# Mutating an antibody Fv against a Microbulbifer DUF465 protein

The target is a DUF465 domain-containing protein from Microbulbifer, or possibly one domain of it.

Target sequence: MPSSHNISRHINISEAEIRALRLRLQTEITWLSRQVEDLQGADDAPDLSLVQTYREMIFSRRALLGRIPR

The binder is an antibody Fv of 234 residues, numbered sequentially along each chain rather than by an antibody scheme.

Starting design: VH: QVQLVQSGAEVKKPGASVKVSCKGSGYTFTDDPIHWVRQAPGQRLEWIGEIYPEYSATYYNQKFKGRVTLTVDISASTAYMELSSLRSEDTAVYYCARADIGSGPQAPFDVWGQGTLVTVSS VL: DVVMTQSPLSLPVTPGEPASISCRSSQSLVYSHGDNLLNWYLQKPGQSPQLLIYGASNRFSGVPDRFSGSGSGTDFTLKISRVEAEDVGVYYCMQARHLPKTFGQGTKVEIK

Predicted complex (target, then binder):
């Protein structure tokens, strides 16, 4: 599924825009990681499908983060 | 400007289903989760669940599990909440809200829809 | 579920006077680095809720500085330094630390 995370590789983009993308990706990873932690610590039985979905979202963001300029 | 615009009021009989829409505009719809919250007359706000549009990642308050389904149509920038097996106690105003995960782990509901009154009566 | 308890539930105020609303949670709302996942909303008569304060103490954009939030862990306070007529409505605290997300009962602020 296409996402905003790949825009920097297909157009000329400023260093300020790249820093903003890095910050957004880091913020999303942090938030998603908390969602996984909360689901695994809930009183109810863990929703393993949702946990896996969030983990895939984390993985894709980490992969993109490693590929954009620092 | 960021907006969430909901579908209009509904009157239903017990046992029916209702589907409420919530159209987002002014932001990238897939960036932030949409939450659903209801308020029965004279009662506190009650959280129904959330959906992250990009992956349709959905979590429901267990109180509603089995009766509520949250979906999105990304091409239309629209979220939907369907509540089935309606009872009179489901009479409430139903809200959608955007959780701004860019503000940090608090993810506050910074934009709310106008609300949709669902009335369940025989 | 985390129980959120507000006090008082009804708060009649003379215009220009301060107001203070307490919110207590049955479990700690602390996340990493001391972040408190507690948000405050105002629902004016006939309107949708609107965000006032997030993270216990951060004022949302456009919210007047007469509103302030404080507290940590399980005890939180919203203060209005000088209540104005436009501040009437029901104030809710909401915790976002635990699932399901839960709201307080609401505090109805009204002009007496």
């Amino acid at each position: 599924m296409p996402s905003s995370h790949n825009i920097s590789r297909h157009i000329n983009i400023s260093e300020a825009e790249i820093r903003a993308l890095r910050l957004r990706l880091q913020t999303e990873i942090t938030w998603l990681s908390r969602q996984v932690e909360d689901l695994q610590g809930a009183d109810d039985a863990p929703d393993l499908s949702l946990v896996q979905t969030y983990r895939e979202m984390i993985f894709s963001r980490r992969a993109l983060l490693g590929r954009i300029p620092r | 400007q960021v907006q969430l615009v909901q579908s209009g009021a509904e009157v239903k009989k017990p046992g029916a289903s209702v589907k409420v829409s919530c159209k987002g505009s002014g932001y990238t719809f897939t960036d932030d989760p949409i939450h659903w919250v209801r308020q029965a007359p004279g009662q506190r706000l009650e959280w129904i669940g959330e959906i992250y549009p990009e992956y349709s990642a959905t979590y429901y308050n267990q109180k509603f599990k089995g009766r509520v389904t949250l979906t999105v149509d990304i091409s239309a920038s629209t979220a939907y909440m369907e509540l089935s097996s309606l009872r009179s106690e489901d009479t409430a105003v139903y809200y959608c809200a955007r959780a701004d995960i860019g503000s940090g782990p608090q993810a506050p509901f910074d934009v709310w829809g106008q609300g949709t009154l669902v009335t369940v009566s025989s | 579920d985390v129980v959120m308890t507000q006090s008082p539930l009804s708060l009649p105020v003379t215009p220009g006077e301060p107001a203070s609303i307490s919110c207590r949670s049955s479990q700690s709302l602390v996340y990493s680095h001391g972040d408190n996942l507690l948000n405050w909303y105002l629902q004016k008569p006939g309107q949708s809720p609107q965000l006032l304060i997030y993270g216990a103490s951060n004022r949302f954009s456009g919210v007047p500085d007469r509103f302030s939030g404080s507290g940590s862990g399980t005890d939180f306070t919203l203060k209005i330094s000088r209540v104005e007529a436009e501040d009437v409505g029901v104030y809710y605290c909401m915790q976002a630390r635990h699932l399901p997300k839960t709201f307080g009962q609401g505090t109805k602020v009204e002009i007496k």

The site on the target is mostly helical. It offers aromatic and hydrophobic side chains, including W31, L39, L50, Y54 and M57, among charged ones such as R24, E28, R34, E37, D38 and R61.

All structures and outcomes here are computed predictions, with no laboratory measurement behind them. Each variant is made from the running best, initially the starting design, and compared with it.

1. What happens when heavy-chain E50A replaces a CDR-H2 glutamate with alanine? Result: the mutation is predicted to be damaging. The glutamate only grazes target W31 and Q35, yet without it the Fv cannot be placed confidently on the target. Such light contacts do not explain the loss. The starting design remains the running best.

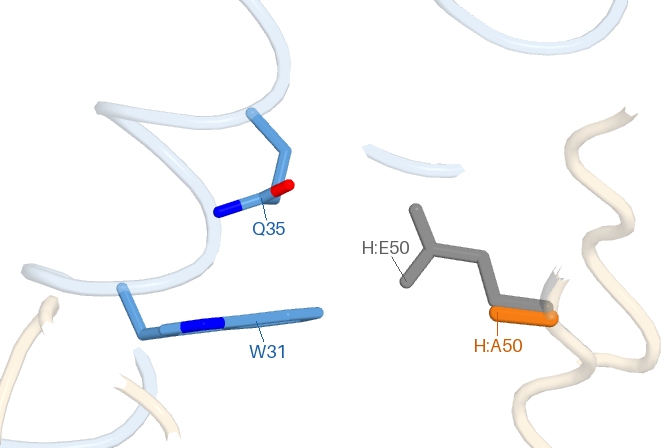
Heavy-chain E50A is laid onto the earlier pose, with the old side chain in gray, the new one in orange, and target W31 and Q35 in blue. Only one of the repeated predictions is pictured each time, with dashes for its possible hydrogen bonds; some don't hold up in repeat predictions, and the text doesn't count them.

2. How does heavy-chain Y52F, which takes the hydroxyl off a CDR-H2 ring, fare? Result: it is predicted to be advantageous. The tyrosine rests against target W31, L32 and M57, and the phenylalanine keeps the contacts with W31 and M57. A less polar ring may suit this hydrophobic patch better, although no added contact accounts for the gain. This variant becomes the running best.

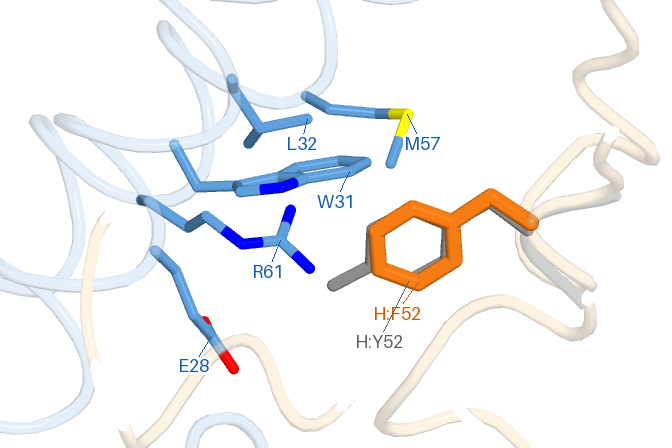
Heavy-chain Y52F is shown with target E28, W31, L32, M57 and R61.

3. What does light-chain L99V do by shortening a hydrophobic side chain in CDR-L3? Result: a damaging effect is predicted, and the leucine stays. Leucine just reaches target D38 and L39, whereas valine makes no consistent contact. The extra length seems useful even for so light a touch.

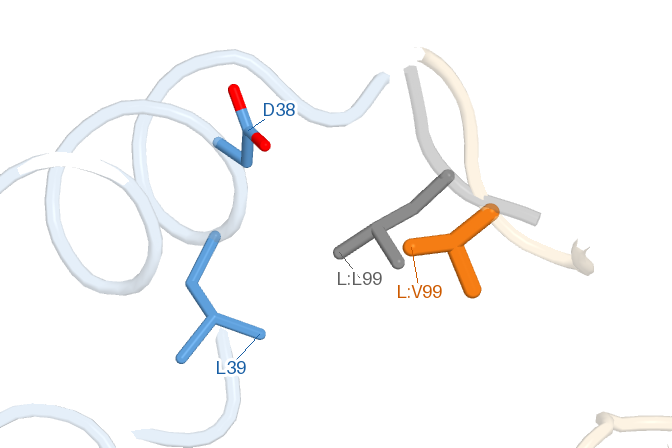
Light-chain L99V appears beside target D38 and L39.

4. What follows from light-chain R97Y, which puts an aromatic ring in CDR-L3? Result: this is predicted to be severely damaging. The arginine forms a salt bridge with target D38, and the tyrosine variant has no reliable modelled placement. Tyrosine is large and can hydrogen bond, but it lacks the positive charge that probably matters here.

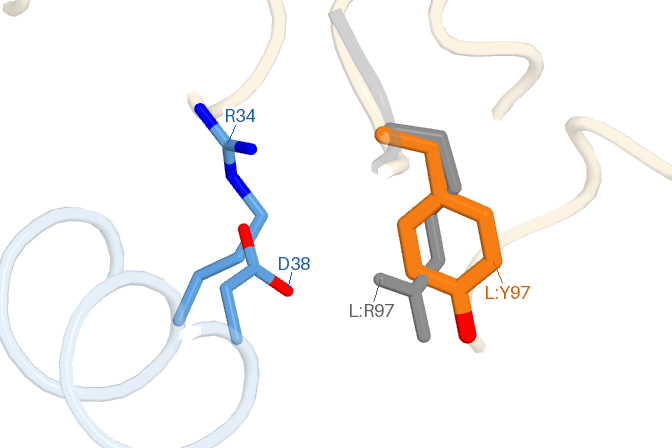
Light-chain R97Y is overlaid on the earlier pose, near target R34 and D38.

5. How does the design respond to an added acid in CDR-H3, heavy-chain G102E? Result: the prediction is that it is damaging. The glycine brushes target R24 and T27, while with glutamate the arrangement of the complex becomes uncertain. A nearby arginine does not guarantee a salt bridge: there may be too little room for a side chain, or the loop may need glycine's flexibility.

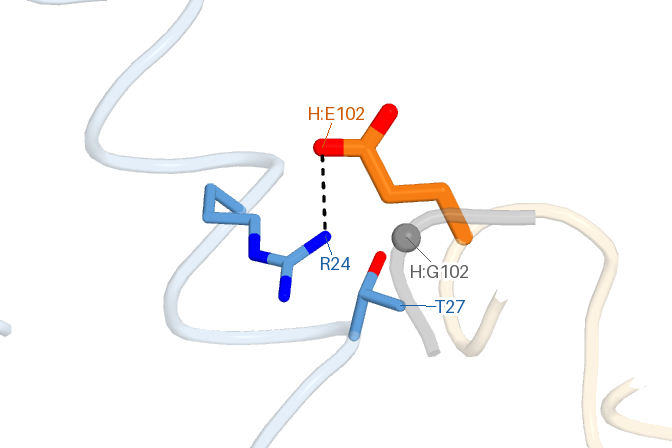
Heavy-chain G102E is drawn with target R24 and T27.

6. What is the effect of heavy-chain E54A in CDR-H2? Result: it is predicted to be strongly damaging. The glutamate lies against target M57 and pairs with the charge of target R61. Alanine has neither the reach nor the charge to do the same, which plausibly explains why no dependable pose emerges.

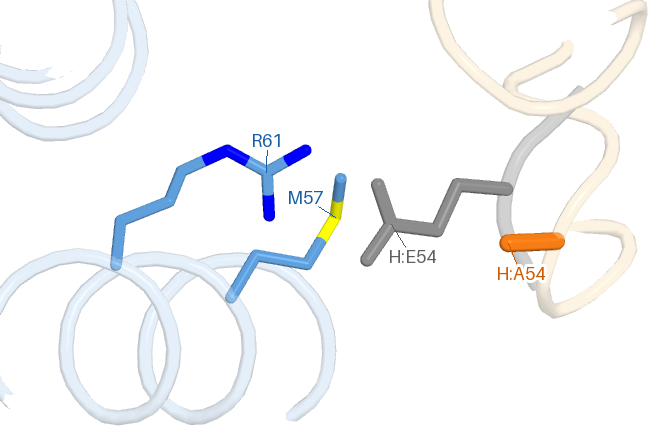
Heavy-chain E54A is shown next to target M57 and R61.

7. What if heavy-chain F52I exchanges the CDR-H2 ring for a branched aliphatic side chain? Result: the exchange is predicted to be highly damaging. Phenylalanine sits against target W31 and M57, but the isoleucine variant cannot be positioned with confidence. Hydrophobicity alone appears insufficient, and the patch probably favors a broad, flat ring.

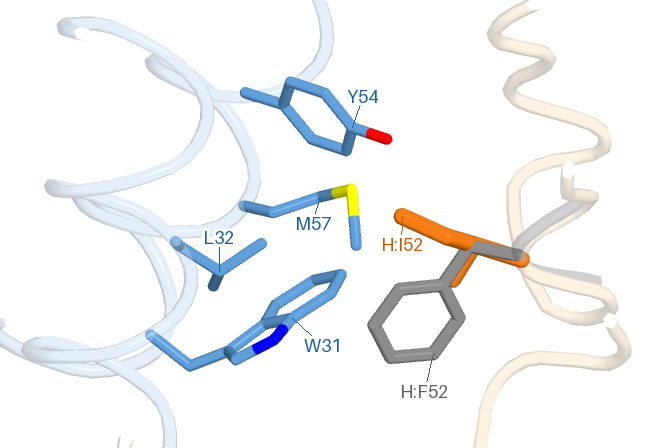
Heavy-chain F52I is laid onto the earlier pose among target W31, L32, Y54 and M57.

8. How does a charge at the same position, heavy-chain F52E, compare? Result: a severely damaging effect is predicted. The ring that met target W31 and M57 is gone, and no convincing pose remains. Burying a carboxylate against nonpolar side chains is likely to be costly. The running best keeps its phenylalanine.

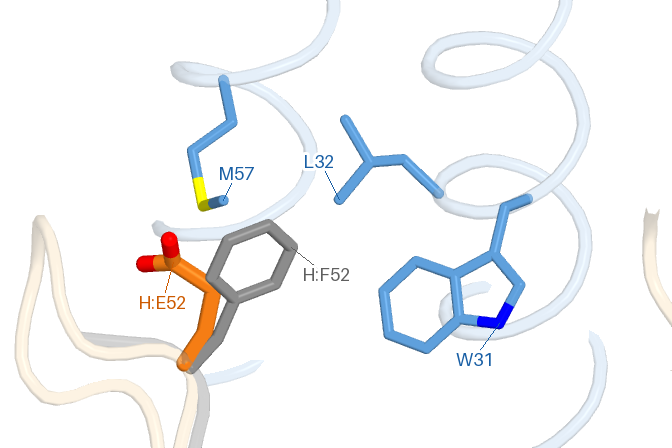
Heavy-chain F52E is overlaid on the earlier pose with target W31, L32 and M57.

9. What comes of light-chain R97H in CDR-L3? Result: histidine is predicted to be strongly damaging. The arginine's salt bridge to target D38 gives way to an uncertain complex. Histidine is shorter and mostly uncharged near neutral pH, so it is probably a poor partner for the aspartate.

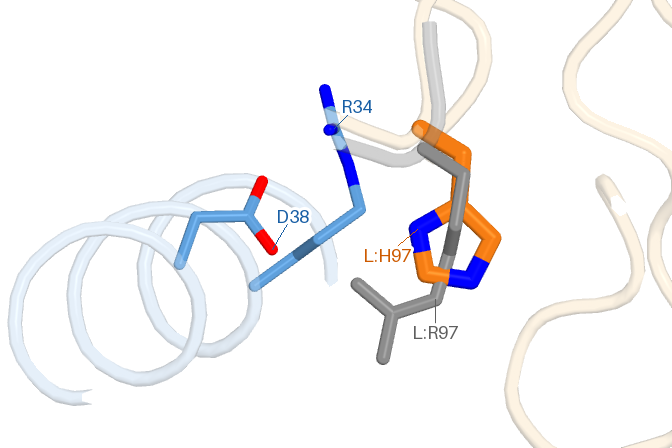
Light-chain R97H appears with target R34 and D38.

10. What happens when light-chain L37G removes a CDR-L1 side chain? Result: the removal is predicted to be damaging. The leucine presses against target R34, and the glycine variant lacks a trustworthy pose. Leucine may support the nonpolar stem of that arginine, and glycine may also loosen the loop.

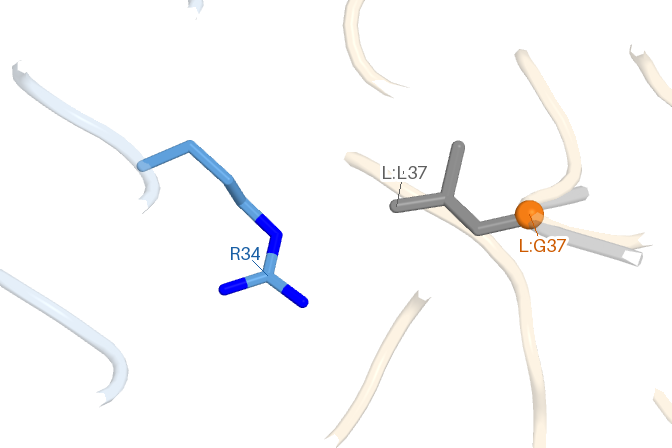
Light-chain L37G is shown beside target R34.

11. How does a small hydrophobic residue fare in CDR-L3, as light-chain R97V? Result: it is predicted to be damaging. Valine cannot reproduce the arginine's charge pairing with target D38, and the placement of the Fv is again unclear. The penalty is smaller than with tyrosine or histidine, a difference the contacts leave unexplained.

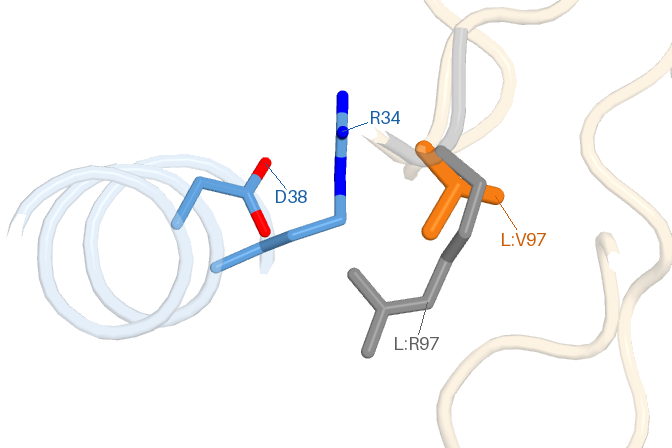
Light-chain R97V is laid onto the earlier pose, alongside target R34 and D38.

12. What does heavy-chain D32Y do by trading a CDR-H1 acid for a ring? Result: the trade is predicted to be tolerated, with essentially no change. The aspartate forms a salt bridge with target R24, which the tyrosine only skims. This charge pair therefore seems dispensable, at least with tyrosine in its place. With nothing gained, the running best keeps the aspartate.

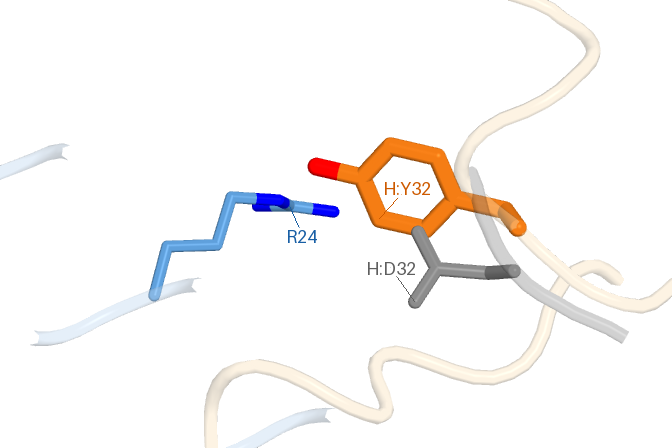
Heavy-chain D32Y is drawn next to target R24.

13. What follows when light-chain Y31G takes a ring out of CDR-L1? Result: the mutation is predicted to be tolerated, leaving the variant about level with the running best. Tyrosine lies against target R34, while glycine makes only glancing contact with R34 and D38, and the pose shifts. Heavy-chain A57 loses its contact with target Y54, and heavy-chain Y59 its contact with target L39. Heavy-chain P105 swaps its backbone hydrogen bond to target R34 for packing there, and light-chain H33 now meets target R34 and hydrogen bonds to target E37. These gains may offset the losses. The mutation is not carried forward.

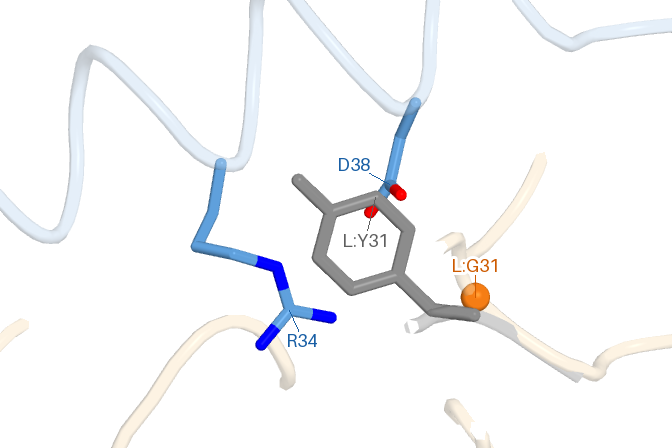
Light-chain Y31G is shown with the old binder laid onto the new pose, near target R34 and D38.

14. How does heavy-chain D31L, a change from acidic to hydrophobic in CDR-H1, turn out? Result: leucine is predicted to be tolerated, making little difference. Both residues hydrogen bond to target R24 through the backbone, which probably explains why the side chain can change. The running best stays as it is.

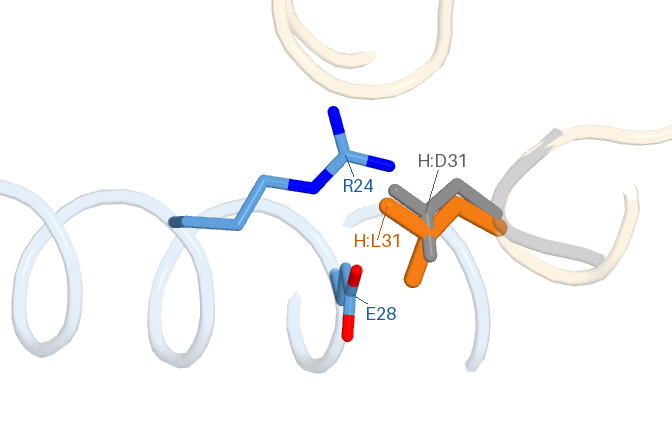
Heavy-chain D31L appears with target R24 and E28.

15. What is the effect of a small polar residue in CDR-L3, light-chain R97T? Result: threonine is predicted to be highly damaging. The salt bridge to target D38 is removed and the complex has no well-defined pose. A short side chain with a hydroxyl apparently cannot stand in for arginine's length and charge.

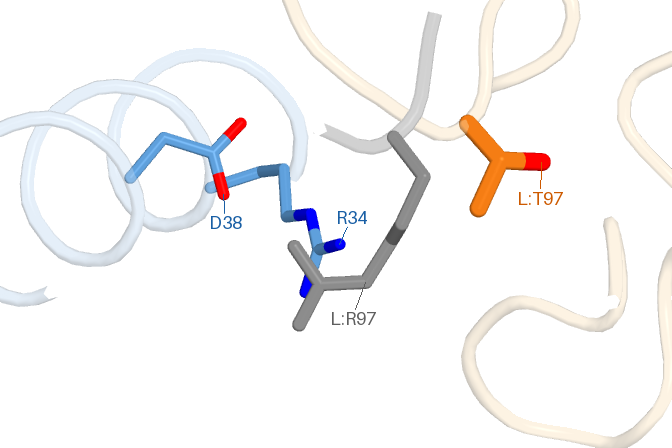
Light-chain R97T is drawn beside target R34 and D38.

16. What happens one position earlier in CDR-L3, with light-chain A96T? Result: an advantageous effect is predicted. Alanine makes a backbone hydrogen bond to target R34, whereas threonine only brushes target D38, so the local contacts do not explain the gain. Elsewhere, heavy-chain D31 settles against target R24 and heavy-chain I101 against target T27, suggesting a subtle adjustment across the interface. The mutation joins heavy-chain Y52F in the running best.

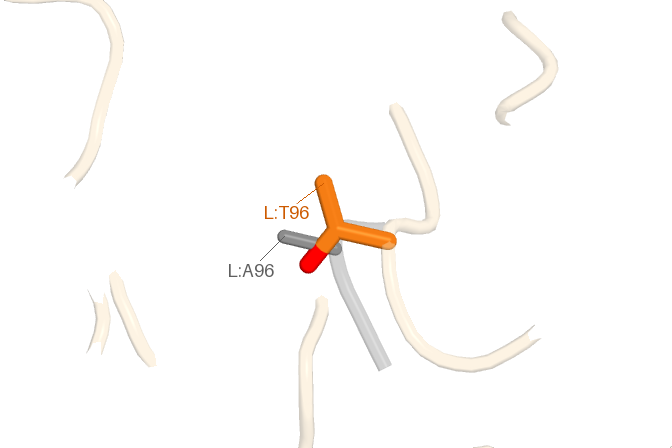
Light-chain A96T is shown with no target residue close enough to be drawn.

17. How does the design respond when light-chain H33D places an acid in CDR-L1? Result: this is predicted to be strongly advantageous. In the running best the histidine has no persistent contact with the target, but aspartate forms a salt bridge with target R34. Heavy-chain P105 gains packing against that arginine, and light-chain Y31 gains both packing and a hydrogen bond with target D38. Heavy-chain D31 loses its packing on target R24 but is also no longer close to the like charge of target E28. The new charge pair is the likeliest cause of the gain, perhaps helped by these adjustments. This variant becomes the running best.

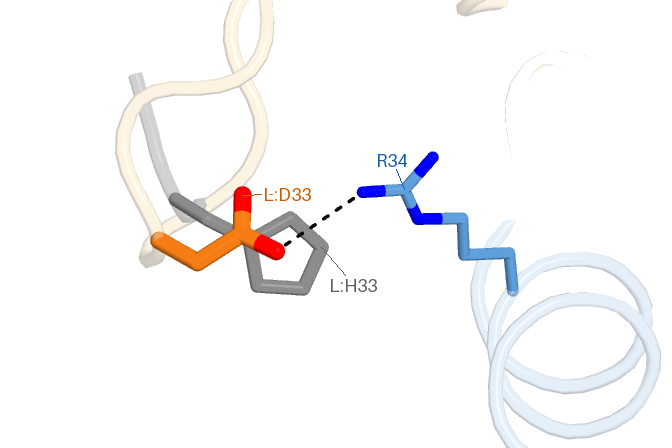
Light-chain H33D is shown next to target R34.

The best design overall carries heavy-chain Y52F with light-chain A96T and H33D. It is predicted to be far better than the starting design, and its interface is modelled with confidence.

Final design: VH: QVQLVQSGAEVKKPGASVKVSCKGSGYTFTDDPIHWVRQAPGQRLEWIGEIFPEYSATYYNQKFKGRVTLTVDISASTAYMELSSLRSEDTAVYYCARADIGSGPQAPFDVWGQGTLVTVSS VL: DVVMTQSPLSLPVTPGEPASISCRSSQSLVYSDGDNLLNWYLQKPGQSPQLLIYGASNRFSGVPDRFSGSGSGTDFTLKISRVEAEDVGVYYCMQTRHLPKTFGQGTKVEIK

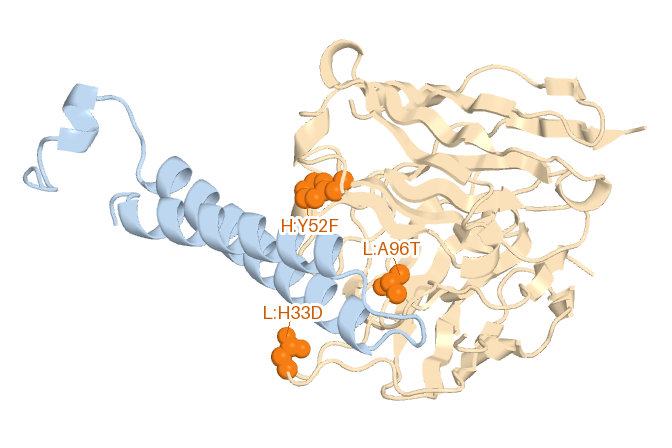
The whole final complex is shown with the target in pale blue, the binder in pale orange and the side chains that differ from the start as orange spheres.

Against this target, the predictions favor an aromatic contact supported by well-placed opposite charges. Target W31 and M57 call for a ring at heavy-chain position 52, with phenylalanine preferred to tyrosine. The favored charges are heavy-chain E54 facing target R61, light-chain D33 facing target R34, and light-chain R97 facing target D38, and also E37 in the final model. The predictions further favor threonine at light-chain position 96 and leucine at light-chain positions 37 and 99.

In the final model, heavy-chain P33, I101 and P105 also surround target W31, light-chain D35 pairs with target R34, and heavy-chain Y59 and Q62 hydrogen bond to target D44, though no variant tests these binder positions. Heavy-chain positions 31 and 32 and light-chain position 31 look more forgiving, each on the evidence of a single substitution.

The predictions argue against an aliphatic or acidic replacement for the heavy-chain ring at 52, against giving up light-chain R97, and against shortening light-chain L37 or L99. They also disfavor trimming heavy-chain E50 or E54 to alanine and putting glutamate in place of heavy-chain G102.